# Refining a minibinder against a Vibrionaceae protein

The target is a predicted hydrolase or acyltransferase from Vibrionaceae, possibly one domain of it. Its binding site is mostly helical, mixing nonpolar, aromatic and charged side chains.

Target sequence: MTYSLGEGPTWVLGHGWSGSATQFFPLMAHIAAAGFKALAFDNPAHGESEGQYGHLPGFVRALDGVLDAQSSIAGVIAHSMGGAMVLESQHASLVGKPVLLVAPVLNYTDNLISAVEHSGYSMKLFHEVVDDIAQAYQYPLSHIDPAAKLAQWQGKVVIVHDRQDRFAAFSESELAANNHHVTLIATEGLGHGRILQSDQLRQGFDLLLA

Starting 63-residue minibinder: MNEELLQKMLKKMRDEGFPEEALEAFRDFFEEYSGDSKLSPSEQIMVFSSYLAMLLMAHRRRR

Predicted complex (target, then binder):
């Protein structure tokens, strides 16, 4: 499902959280008032899931399709695991474009390891199955490194991240802010989801316009 | 993507004690995504690794 507001070059908004695209509506109104088209997309989950892992396959398909359909991309806004996918994307329309990352998962492999550790299944099982897939696609899991991709990103980046985020490590965003092109806006007490309603998110968008 | 790869992965999951419903979910997912030429290799790895993590959590063992 997609939602749009305003006219002009497109800011694409993708959330990787199990919430609703309506959480972006205040930001979309702000983007439209600034003279841009704001386009948000929701991603259906594959089966029931705890957290956002079930939403990622839909995010991947939807992001590329949405980017292909736009005549002019102004930038991308992504939440949580969606941030990792934007950073790993090779889509030509993103080259040199500004990115607003909200509570991003920058340590993708560590985040997956934590989830697997909570499952009670062995890490050996996880690695063996992923290795079979990695061999088939000739791309090892270790090459998935959003933090490294962020360090090499050719556009301006703003991160908005809550210090008490229990899902996505704030410390990874602190490290990312050592990069010249990355600005971090920290919040308090909003956690992983309520940050989408924050004034700091709108402030982060405005910094990318300057 | 081939049936041989799928059966290899399913065997490993079955040997670890995955319930049949999780094995069927993985098969359906693999069949949906294995032929998707729009996804880059890196996107395929992220999609499959995140889906596997979701399945492990959804069917987690408790002690």

All structures, and all judgments of whether binding rises, falls or holds, are computed rather than measured. Each variant carries replacements in the binder and is compared with the parent, the best design so far.

## Met9Val, Lys12Glu, Glu43Gln

Q: Met9 touches target Val129, Asp132 and Ile133, Lys12 pairs with target Asp132, and Glu43 sits near target Asp64. What do these replacements do?

A: The predicted effect is negative. Gln43 hydrogen-bonds to target Asp64, but Val9 reaches only target Val129, and Glu12 trades its salt bridge for likely repulsion from target Glu128.

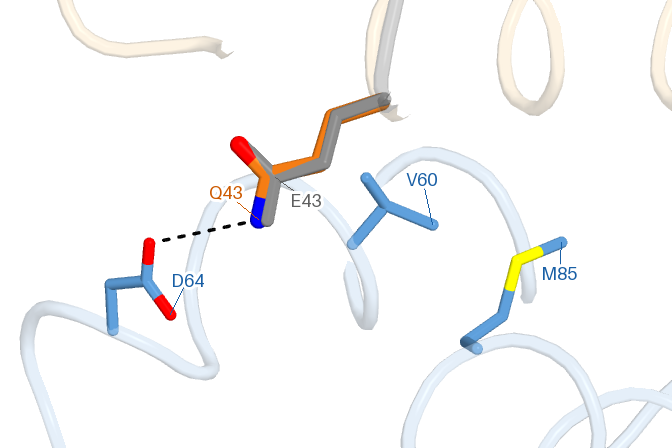
Glu43Gln near target Val60, Asp64 and Met85, with the old side chain gray, the new orange and target residues blue. The close-ups each come from a single predicted structure, whose polar contacts are dashed; only those that persist from model to model count as bonds in the text.

## Arg61Lys

Q: Binder Arg61, in the tail, touches target Tyr121 and makes a backbone hydrogen bond with target Ser119. How does lysine compare?

A: It outperforms in silico and joins the parent. Lys61 keeps both interactions and adds target Gly120, perhaps because its slimmer tip fits this loop more closely.

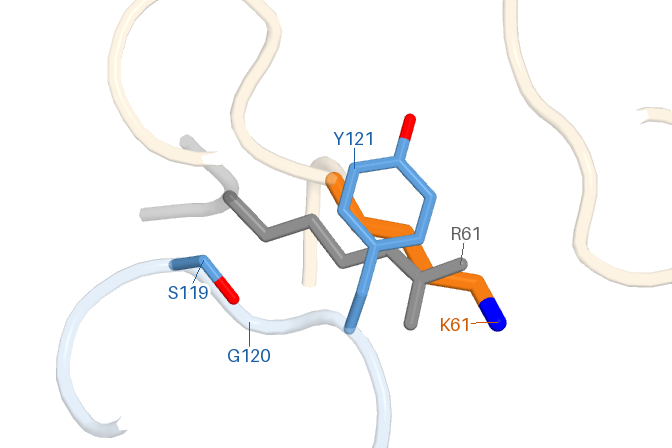
Arg61Lys beside target Ser119, Gly120 and Tyr121.

## Leu5Tyr, Glu16Lys

Q: Leu5 rests against target Asp132, and Glu16 against target Leu125. What follows from a ring and a charge reversal?

A: The pair is predicted to be severely damaging. Both contacts persist and Tyr5 adds target Ala136, so the contacts leave the large drop unexplained.

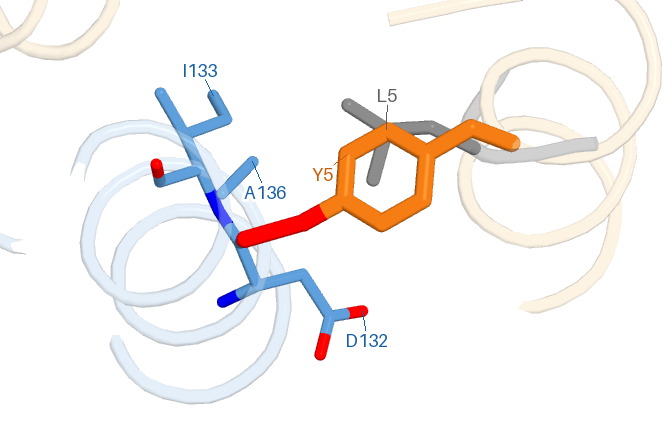
Leu5Tyr near target Asp132, Ile133 and Ala136.

## Phe18Trp, Phe48Tyr, Leu56Val

Q: Phe18 meets target Tyr121 and Leu125, Phe48 meets target Ile133, and binder Leu56 meets target Val116, Tyr121 and Phe126. What does resizing them do?

A: It is predicted to diminish binding. Tyr48 keeps its contact, but Trp18 loses target Tyr121 and Val56 only grazes the target. The tail's backbone hydrogen bonds also disappear, suggesting that this end loosens.

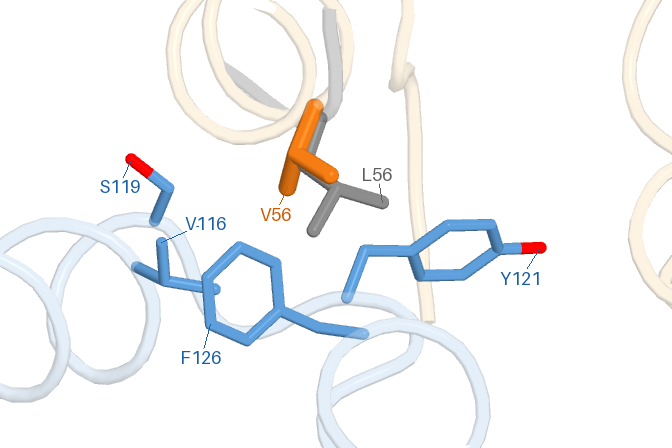
Leu56Val among target Val116, Ser119, Tyr121 and Phe126.

## Arg60Lys

Q: Arg60 lies against target Ser119. Does lysine change anything?

A: The replacement is predicted to be tolerated, with no clear gain, so the parent stands. Lys60 makes the same contact, which apparently does not require arginine.

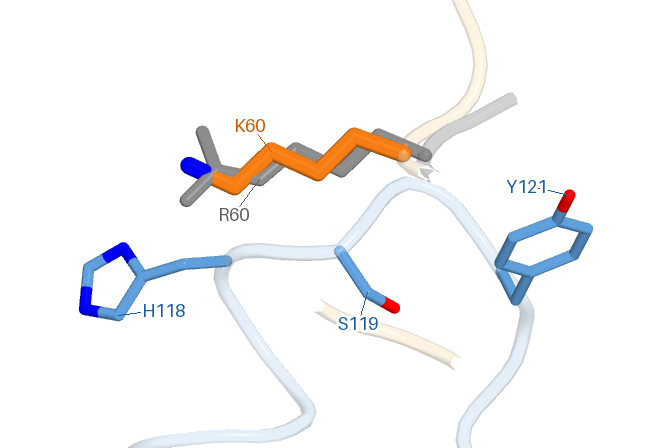
Arg60Lys near target His118, Ser119 and Tyr121.

## Tyr33Arg, Ile45Thr, Leu52Phe

Q: Tyr33 touches target His46, Pro57 and Arg61; Ile45 spans target Ile133, Ala134, Tyr137, Tyr139 and Leu141; Leu52 meets target Phe126 and Val129. How does this variant fare?

A: It underperforms in silico. Phe52 adds target Leu125, while Thr45 shifts toward target Ile144 and hydrogen-bonds to the target Tyr139 backbone. Arg33 brings positive charge near target Arg61, and Thr45 brings polarity into a nonpolar patch; either could be costly.

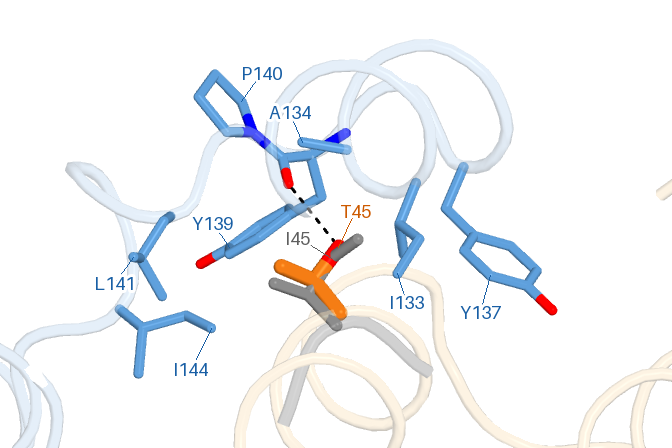
Ile45Thr among target Ile133, Tyr137, Tyr139, Leu141 and Ile144.

## Glu32Met, Ser49Val, Ser50Leu

Q: Glu32 bonds with target His46 and Arg61, Ser49 hydrogen-bonds to target Tyr108, and Ser50 touches target Tyr53 and Leu56. What if all become nonpolar?

A: The predicted effect is strongly negative. Met32 has no lasting contact, Val49 meets target Leu112, Phe126 and Val130, and Leu50 meets target Pro57 and Leu112. The new packing probably cannot repay the lost polar bonds.

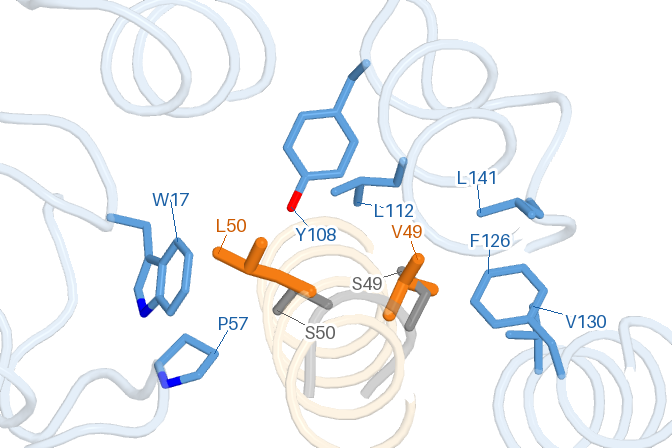
Ser49Val and Ser50Leu near target Pro57, Tyr108, Leu112, Phe126 and Val130.

## Met54Tyr, Leu56Met

Q: Met54 lies on target Ser49, Tyr53 and Gly54, and binder Leu56 on target Val116, Tyr121 and Phe126. How do tyrosine and methionine compare?

A: Together they are predicted to boost binding, and both are carried forward. Tyr54 retains target Ser49 and Tyr53, and Met56 keeps leucine's partners. A broad ring and a flexible chain may fit better, though the contacts reveal little.

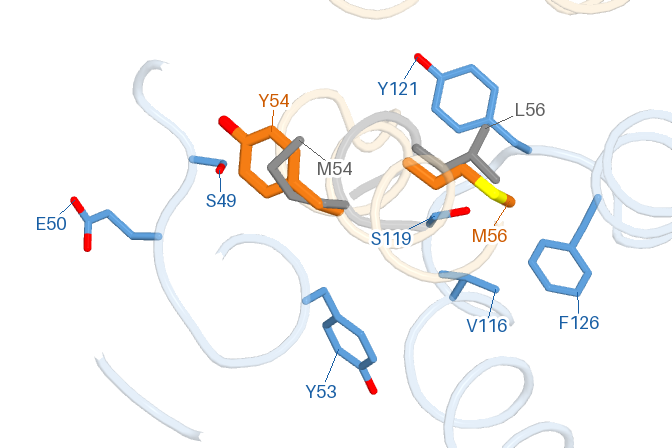
Met54Tyr and Leu56Met near target Ser49, Tyr53, Val116, Tyr121 and Phe126.

## Phe29Tyr, Glu43Val

Q: Phe29 touches target His46 and Pro57, while Glu43 touches target Val60 and Met85 near Asp64. What comes of adding a hydroxyl and removing a charge?

A: Predicted binding falls. Val43 adds target Glu88 and Ser89, but Tyr29 loses target His46, and binder Ser50 loses a hydrogen bond. These losses may outweigh any relief from repulsion.

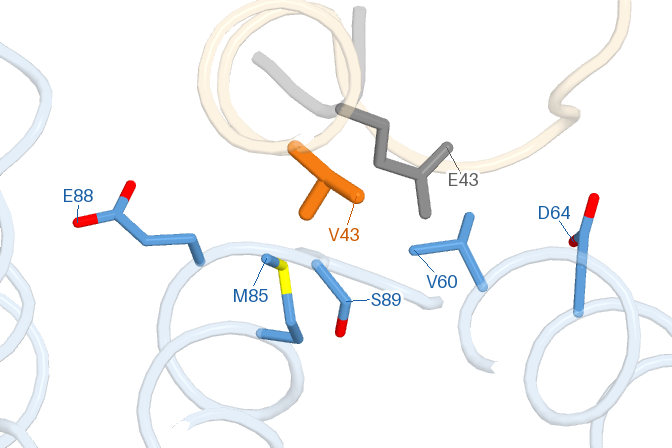
Glu43Val near target Val60, Asp64, Met85, Glu88 and Ser89.

## Phe30His, Asp36Ala

Q: Phe30 just brushes target Ile133, and Asp36 forms a salt bridge with target Arg61. What happens when both change?

A: The variant is predicted to diminish binding. Neither new residue holds a consistent target contact. The missing salt bridge may matter, as may a more polar ring within the binder's fold.

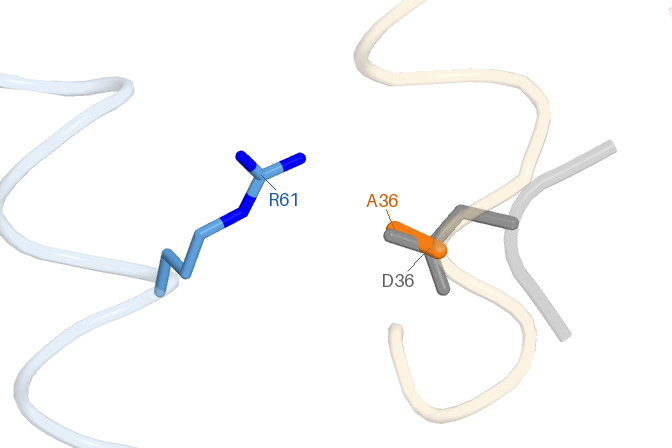
Asp36Ala beside target Arg61.

## Ser42Lys, Ile45Val, Val47Phe

Q: Ser42 touches target Tyr139, Ile45 sits among target Ile133, Ala134, Tyr137, Tyr139 and Leu141, and Val47 meets target Pro57 and Val60. What does this combination do?

A: It is predicted to be advantageous and becomes the parent. Lys42 gains a salt bridge and hydrogen bond with target Glu88, despite nearby target Lys149. Phe47 adds target Leu56. Val45 shifts to target Tyr139, Leu141 and Ile144, much as threonine does, but is nonpolar. Any of these could contribute.

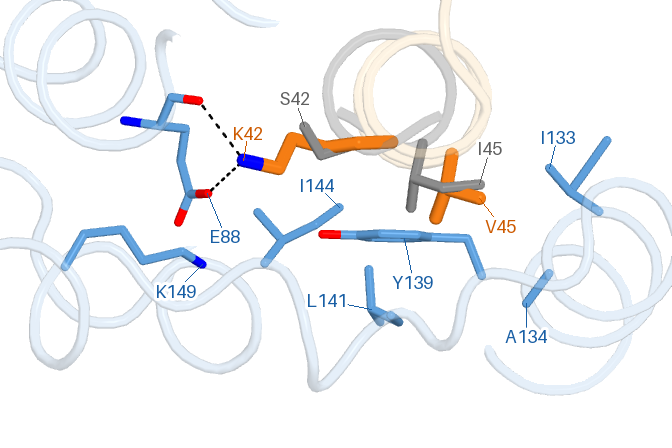
Ile45Val and Ser42Lys near target Glu88, Tyr139, Leu141, Ile144 and Lys149.

## Met57Trp

Q: Met57 contacts target Glu50, Tyr53 and Ala115. What does a bulky ring do here?

A: The predicted effect is neutral, and the parent keeps methionine. Trp57 touches only target Glu50, suggesting that this position is forgiving.

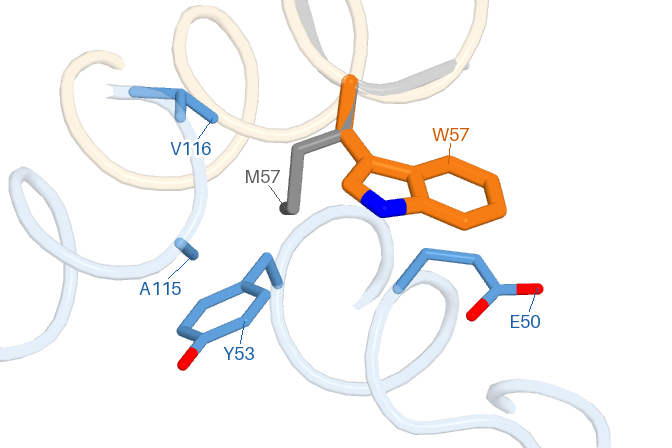
Met57Trp near target Glu50, Tyr53, Ala115 and Val116.

## Phe18Leu, Leu52Asn

Q: Phe18 covers target Tyr121 and Leu125, and Leu52 covers target Phe126 and Val129. How do leucine and asparagine fare?

A: They underperform badly in silico. The binder cannot be placed reliably, so its new contacts are unknown. Losing a ring and putting an amide against nonpolar side chains could both weaken the interface.

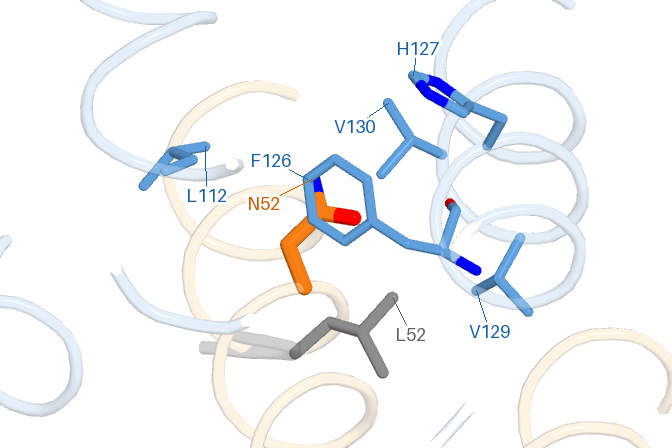
Leu52Asn, overlaid on the parent's pose, near target Leu112, Phe126, Val129 and Val130.

## Leu5Ile, Glu16Pro, Phe26Met

Q: Leu5 touches target Asp132, Glu16 hydrogen-bonds to target Ser122, and Phe26 skims target Val129. What do these replacements bring?

A: They are predicted to diminish binding sharply. Ile5 only grazes target Ala136, Met26 makes no stable contact, and Pro16 touches target Leu125 without the hydrogen bonds. Proline may also distort the first helix, although the earlier variant changing positions 5 and 16 drops sharply without it.

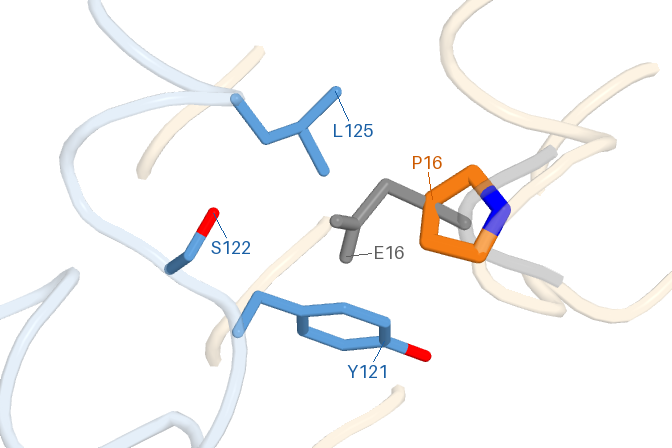
Glu16Pro beside target Tyr121, Ser122 and Leu125.

## Pro19Tyr, Tyr54Asp

Q: Pro19 lightly touches target Tyr121, and Tyr54 lies over target Tyr53 and Gly54. What is the effect of changing both?

A: The pair is predicted to be highly damaging. Asp54 hydrogen-bonds to the backbone of target Tyr53 and Gly54, while Tyr19 finds no lasting partner. Partly burying a charge may cost more than those bonds return, and losing proline may loosen the binder's loop.

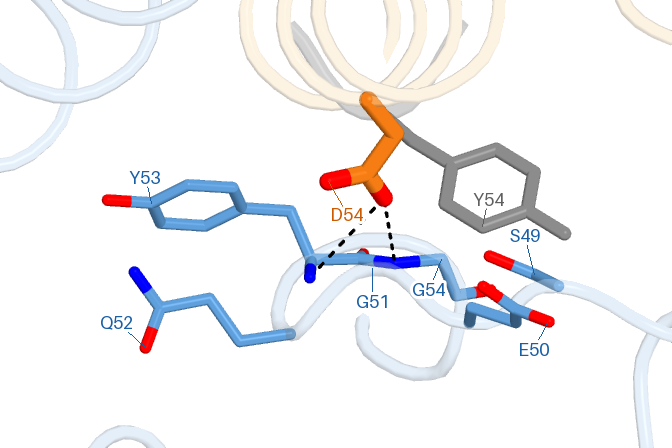
Tyr54Asp near target Glu50, Gly51, Tyr53 and Gly54.

## What this target wants

The best design carries Ser42Lys, Ile45Val, Val47Phe, Met54Tyr, Leu56Met and Arg61Lys. It far outperforms the start in silico, with a confidently modelled interface.

Final sequence: MNEELLQKMLKKMRDEGFPEEALEAFRDFFEEYSGDSKLSPKEQVMFFSSYLAYLMMAHRKRR

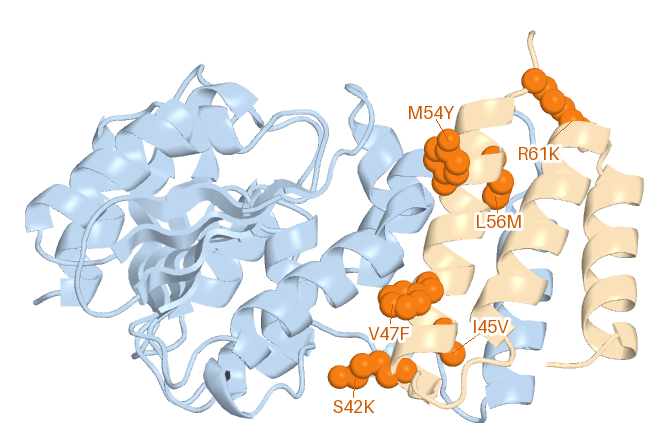
The final complex, with the target pale blue, the binder pale orange and side chains differing from the start as orange spheres.

The binder's third helix carries most of the interface. There the predictions favor nonpolar side chains: Val45 by target Leu141, Phe47 by target Pro57, Leu52 by target Phe126, and Met56 by target Val116. They also favor a ring at 54 over target Tyr53, and small, polar serines at 49 and 50. Binder Met9 and Phe18 extend the packing.

Around this core, the predictions favor binder Lys12 and Lys42 opposite target Asp132 and Glu88, Glu16 beside target Ser122, and Lys61 along the target loop. Binder positions 57 and 60 appear more permissive.

The predictions disfavor placing new charges beside like ones, making nonpolar anchors polar, shortening position 56, and trading polar bonds for bulk. Most of these preferences are inferred from grouped replacements; only Arg61Lys improves predicted binding in a variant of its own.